User: The target is a BON domain-containing protein from the Pseudomonas syringae group.

Target sequence: MGLDNLLVIRSKVDIQDIKRLIEEALARSSELDPTRIRICADGDQVKLEGTVHRWRERKAVEHIAWAVPGVKHVENHLLIT

Starting antibody Fv: VH: EVQLQESGPGLVKPSETLSLTCTVSGFSVTSYEISWVRQPPGKGLEWLGVMDVFGRAHYNSVFKSRLTISKDNSKNQVSLKLSSVTAADTAVYYCARINNTSLDLDYWGQGTLVTVSS VL: DIVLTQSPDSLAVSLGERATINCRASESADSDGVKLLHWFQQKPGQPPKLLIYRGSDRASGIPDRFSGSGSRTDFTLTISSLQAEDVAVYYCHQTVSVPQTFGGGTKVEIK

Model: All the structures here, and every gain, loss or tie, are computational estimates rather than measurements.

User: Numbering sequentially along the heavy chain (HC) and light chain (LC), what does HC F54->L do in CDR-H2?

Model: The starting design cannot be placed reliably on the target, so F54 has no known partners. The variant ranks worse. Its placement is also uncertain, leaving no contacts to explain why, and the starting design remains the baseline.

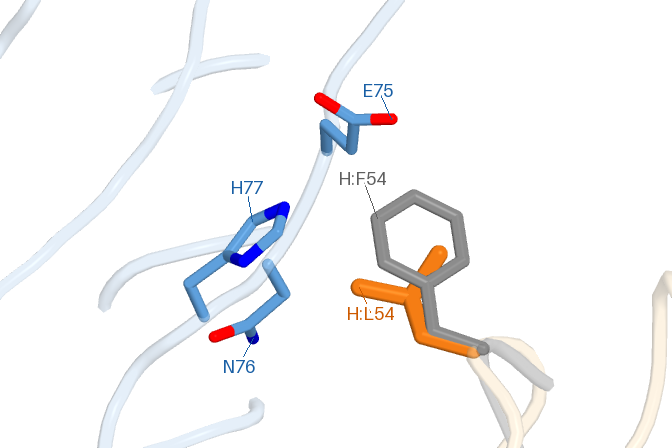
HC F54->L near target E75, N76 and H77, with the old binder overlaid on the new pose (old side chain gray, new orange, target residues blue). These views use one predicted model apiece and draw its polar contacts as dashes; the text follows the consensus of the predictions, so the two can differ.

User: What about HC D52->F in CDR-H2 with HC N100->S in CDR-H3, whose original contacts are likewise unknown?

Model: The modelled interface improves, and this becomes the baseline. A defined pose appears, with HC F52 against target E49, G50 and L79. HC S100 touches target H77, hydrogen-bonds to the N76 backbone and bonds through its own backbone to R58. Replacing an acid near E49 with a nonpolar ring plausibly helps, though neither change is isolated.

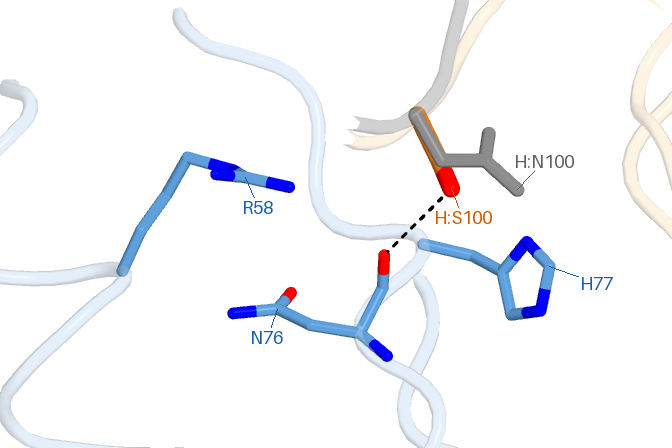
HC N100->S with target R58, N76 and H77.

User: HC V50 rests on target L79, while HC F54 covers R38, I39, C40, K47 and E49. What follows from HC V50->M with HC F54->V?

Model: The ranking is about level, so neither is kept. HC M50 still meets L79, and HC V54 retains C40 and E49, including a backbone hydrogen bond to E49. LC D32 gains target W55, while HC I98 loses L79. The ring's wider reach appears dispensable in this combination.

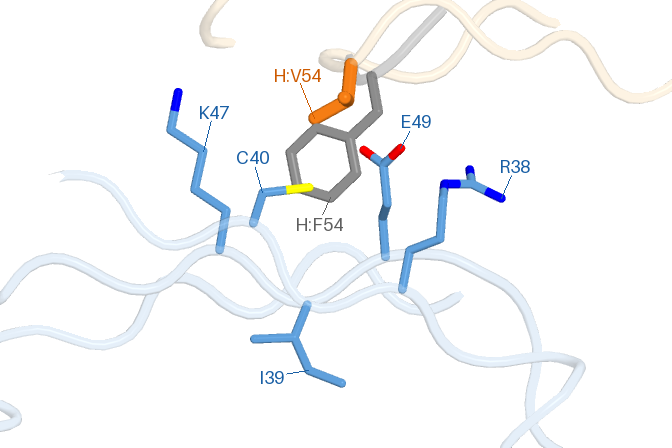
HC F54->V with target R38, I39, C40, K47 and E49.

User: LC S97, in CDR-L3, only grazes target I80 and T81. How does LC S97->N fare?

Model: Predicted binding is essentially unchanged, and the baseline stays. Asparagine is just as peripheral, so one small polar residue probably serves as well as the other.

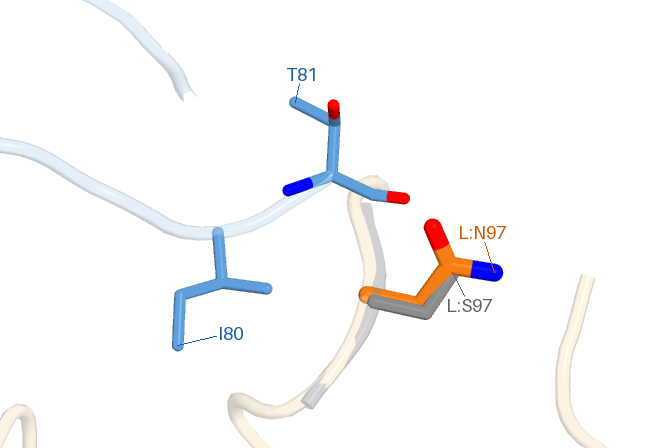
LC S97->N with target I80 and T81.

User: Its neighbor LC V98 lies against target T81. And LC V98->H?

Model: This ranks about the same and is set aside. Histidine reaches both L79 and T81, and LC S97 gains a hydrogen bond to the T81 backbone. Burying a more polar side chain may offset the added contact.

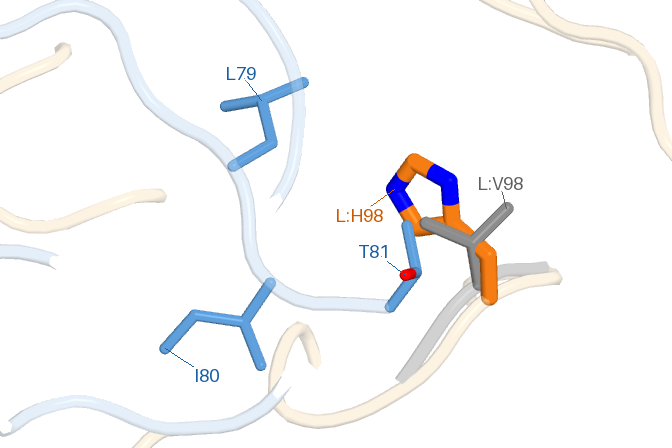
LC V98->H with target L79, I80 and T81.

User: Back at HC F54, which spans the target strands from R38 to E49, what does HC F54->Y do?

Model: The modelled interaction gets weaker, so phenylalanine stays. Tyrosine keeps R38, C40 and E49 but loses I39 and K47, and HC R56 leaves target R38. The added hydroxyl may be awkward to accommodate.

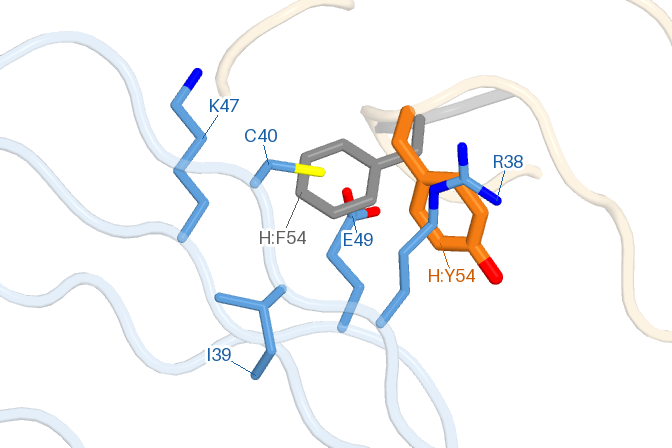
HC F54->Y with target R38, I39, C40, K47 and E49.

User: HC V53 bonds through its backbone to target E49, and LC S97 skims I80 and T81. What about HC V53->W with LC S97->P?

Model: That ranks far worse and is dropped. There is no longer a dependable pose. Tryptophan could crowd the E49 bond, or proline could distort CDR-L3, but their effects cannot be separated.

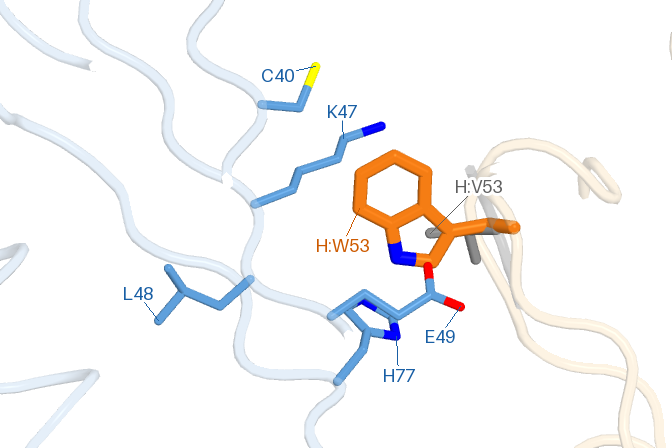
HC V53->W with target C40, K47, L48, E49 and H77.

User: Suppose HC V53->R, at that same E49 bond, comes with HC I98->K, where isoleucine contacts target L79?

Model: The pair is predicted to impair binding, and the baseline holds. The pose again becomes uncertain. Both changes put long, charged side chains in place of nonpolar ones, so either could be responsible.

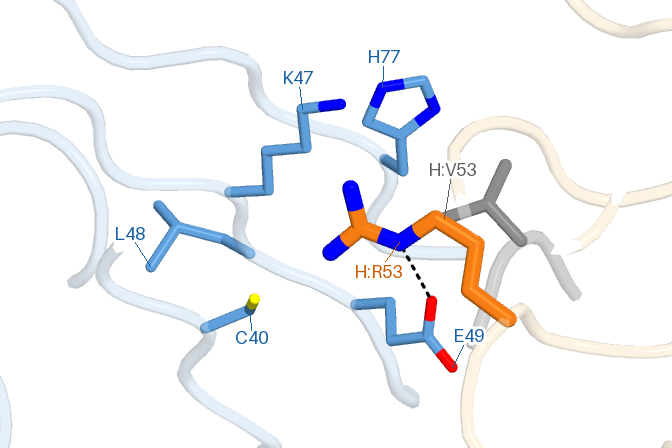
HC V53->R with target C40, K47, L48, E49 and H77.

User: LC V96 makes only glancing contact with target I80 and T81. What happens with LC V96->W?

Model: The modelled interface deteriorates sharply, so valine stays. With no reliable placement, the cause is unclear, but light contact need not mean spare room: the large ring may disturb CDR-L3.

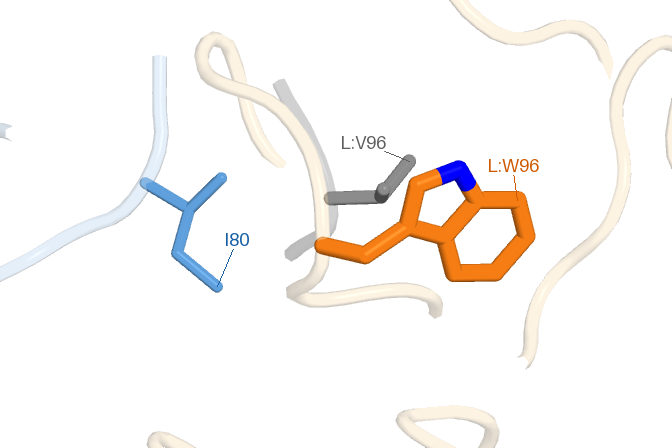
LC V96->W with target I80.

User: HC F52 sits over target E49, G50 and L79. How does HC F52->N compare?

Model: It is predicted to weaken binding and is not kept. Asparagine hydrogen-bonds to E49 but gives up G50 and L79. HC V50 also loses L79, HC V53 loses its E49 bond, and HC E33 is no longer close to E49. Nonpolar coverage seems more valuable here than the new hydrogen bond.

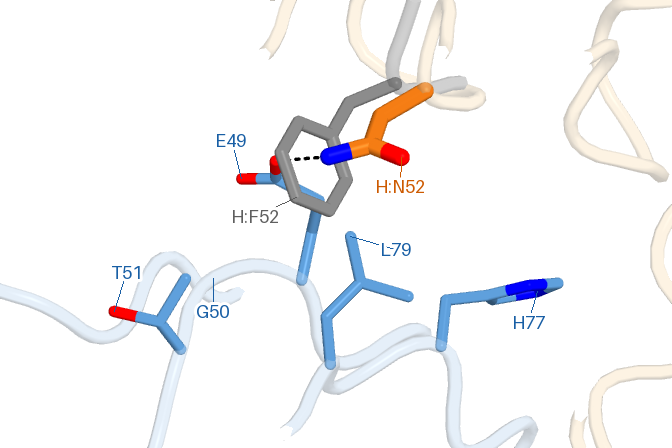
HC F52->N with target E49, G50, T51, H77 and L79.

User: HC R56 touches target R38, positive against positive, and HC F54 covers the adjoining strands. What of HC F54->L with HC R56->D?

Model: The ranking hardly moves, and the baseline is unchanged. HC L54 keeps R38, C40 and E49, along with its backbone bond. HC D56 removes the like-charge pairing but only brushes R38 and E49, forming no salt bridge, which may explain the tie.

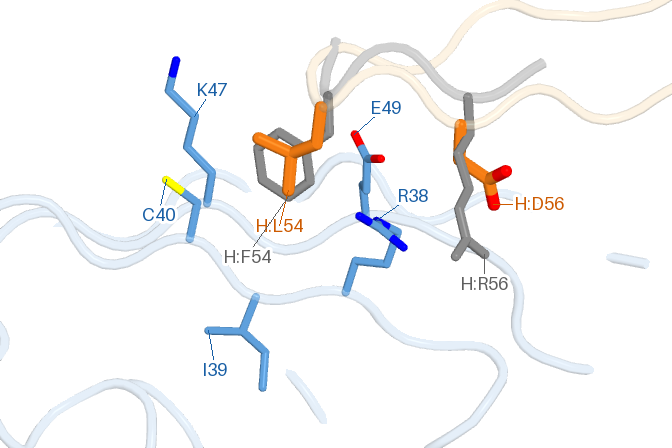
HC F54->L and HC R56->D with target R38, I39, C40, K47 and E49.

User: HC V53 bonds to target E49, and LC S31 in CDR-L1 hydrogen-bonds to the target W55 backbone. What do HC V53->I and LC S31->R do together?

Model: They rank much worse and are discarded. The model cannot settle on a pose. Arginine removes the serine hydroxyl and brings positive charge toward target R54 and R56, while isoleucine adds bulk. Either could be the cause.

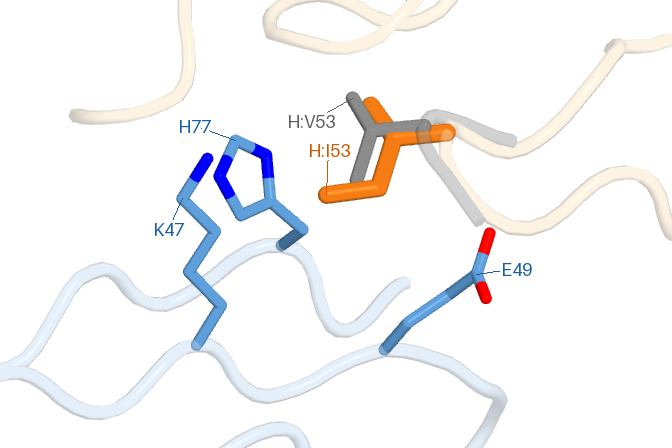
HC V53->I with target K47, E49 and H77.

User: HC S100 engages target R58, N76 and H77, and HC F54 still spans R38 to E49. What about HC F54->L with HC S100->R?

Model: The modelled interaction gets stronger, making this the baseline. HC L54 contacts R38, C40 and E49, with backbone bonds to R38 and E49. HC R100 keeps R58 and H77 but loses the N76 bond. LC V98 gains L79 and a backbone-to-backbone bond with I80, while HC R56 leaves R38.

The binder may be seating differently. Leucine brings no gain in its earlier settings, which hints at arginine or the combination, without isolating either.

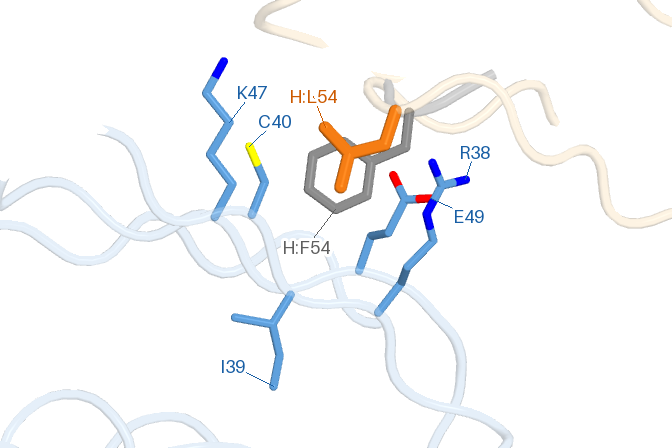
HC F54->L with target R38, I39, C40, K47 and E49.

User: HC T30, in CDR-H1, bonds through its backbone to target K47, and HC T101 just brushes W55. How do HC T30->W and HC T101->D fare?

Model: They are predicted to strengthen binding, and both enter the baseline. HC W30 keeps the bond and lays its ring against C40 and K47, though LC V98 loses L79. HC D101 remains marginal. The added packing is a plausible reason, but an acid near the target's basic helix could also contribute.

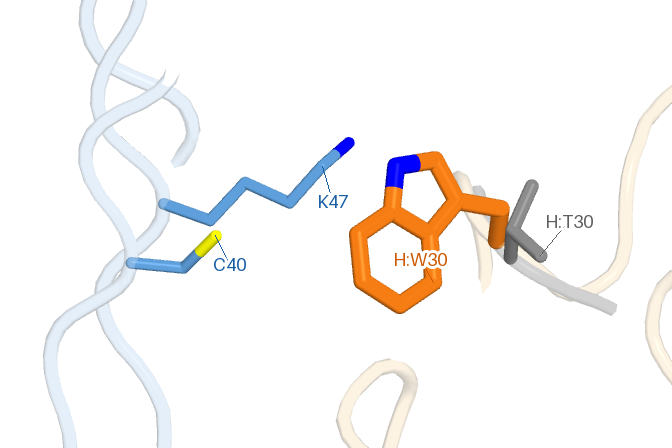
HC T30->W with target C40 and K47.

User: HC E33 touches and hydrogen-bonds to target H77, and lies close to the similarly charged E49. What does HC E33->L do?

Model: The modelled interface improves, and leucine joins the baseline. It contacts H77 and L79, while LC V98 shifts from T81 to L79. Removing repulsion from E49 and adding nonpolar packing probably outweigh the lost hydrogen bond.

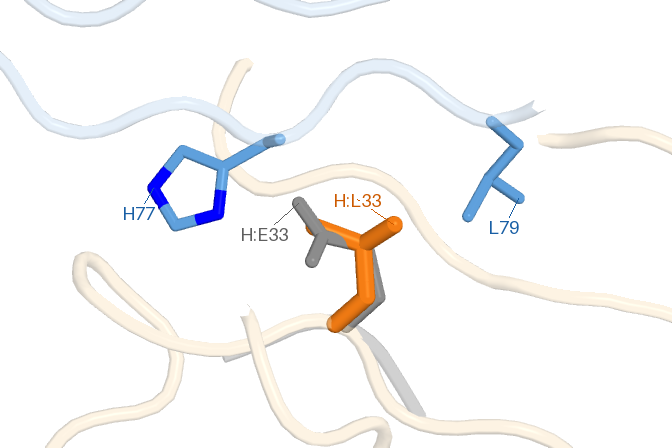
HC E33->L with target H77 and L79.

User: LC L36 leans on target W55. What about LC L36->Y?

Model: Predicted binding is far weaker, so leucine stays. Tyrosine still meets W55, but LC S31 loses its bond there, HC I98 loses L79 and HC L103 loses I80. The larger ring may wedge both chains away from the target.

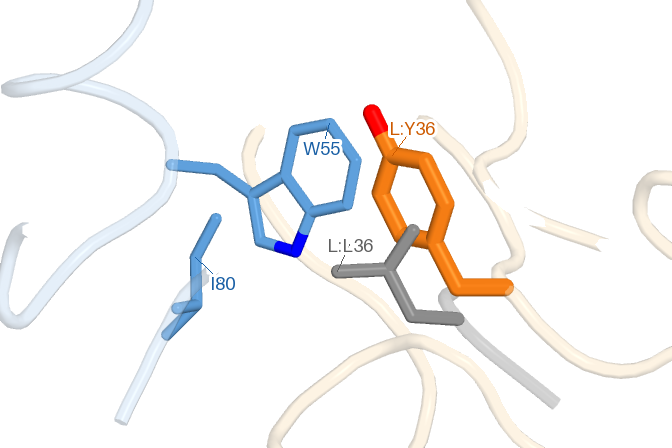
LC L36->Y with target W55 and I80.

User: HC L54 contacts target R38, C40 and E49, while HC L103 contacts W55, R58 and I80. What comes of HC L54->W with HC L103->A?

Model: The variant ranks far worse and is not adopted. HC W54 keeps R38, C40 and the backbone bond, but stops packing against E49. HC A103 loses its old partners and scarcely reaches L79. HC R56 leaves R38 and HC I98 leaves L79, though LC V98 regains T81. A cavity at 103 and crowding at 54 are both plausible.

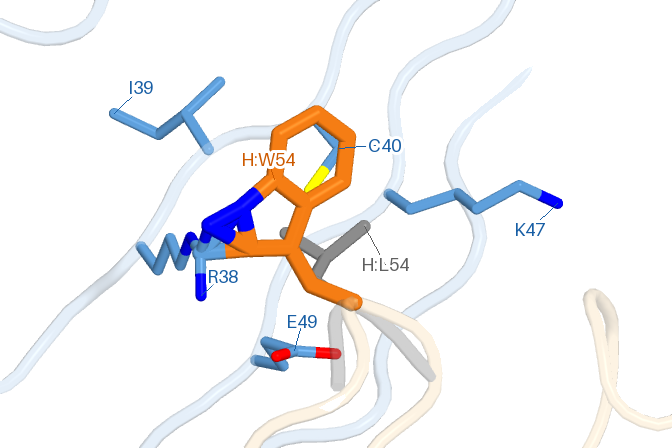
HC L54->W with target R38, I39, C40, K47 and E49.

User: Which design comes out best, and what does this target want?

Model: The best carries HC T30->W, E33->L, D52->F, F54->L, N100->R and T101->D, with the LC unchanged. It ranks far better than the start and has a well-defined predicted interface.

Final sequence: VH: EVQLQESGPGLVKPSETLSLTCTVSGFSVWSYLISWVRQPPGKGLEWLGVMFVLGRAHYNSVFKSRLTISKDNSKNQVSLKLSSVTAADTAVYYCARINRDSLDLDYWGQGTLVTVSS VL: DIVLTQSPDSLAVSLGERATINCRASESADSDGVKLLHWFQQKPGQPPKLLIYRGSDRASGIPDRFSGSGSRTDFTLTISSLQAEDVAVYYCHQTVSVPQTFGGGTKVEIK

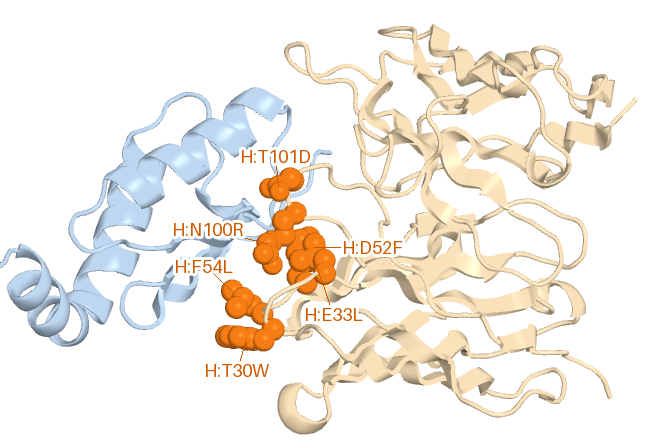
The whole final complex, with the target pale blue, the binder pale orange and side chains that differ from the start as orange spheres.

The predictions favor nonpolar coverage of target L79 by HC L33, V50, F52 and I98 and LC V98, with leucine at HC 33 and phenylalanine at HC 52 each outranking a polar alternative. On the target strands, the favored design has HC W30 over C40 and K47, and backbone bonds from HC V53 and L54 to E49. HC R100 meets target H77 and R58.

Around target W55, the predictions favor keeping aliphatic HC L103 and LC L36, alongside LC V34 and R54. LC S31 bonds to that tryptophan's backbone, and LC D32 forms salt bridges with target R54 and R56.

They argue against an acid at HC 33 near target E49, tyrosine at HC 54 or LC 36, and tryptophan at LC 96. Enlarging HC V53 or shrinking HC L103 also looks risky, although those changes appear only in pairs.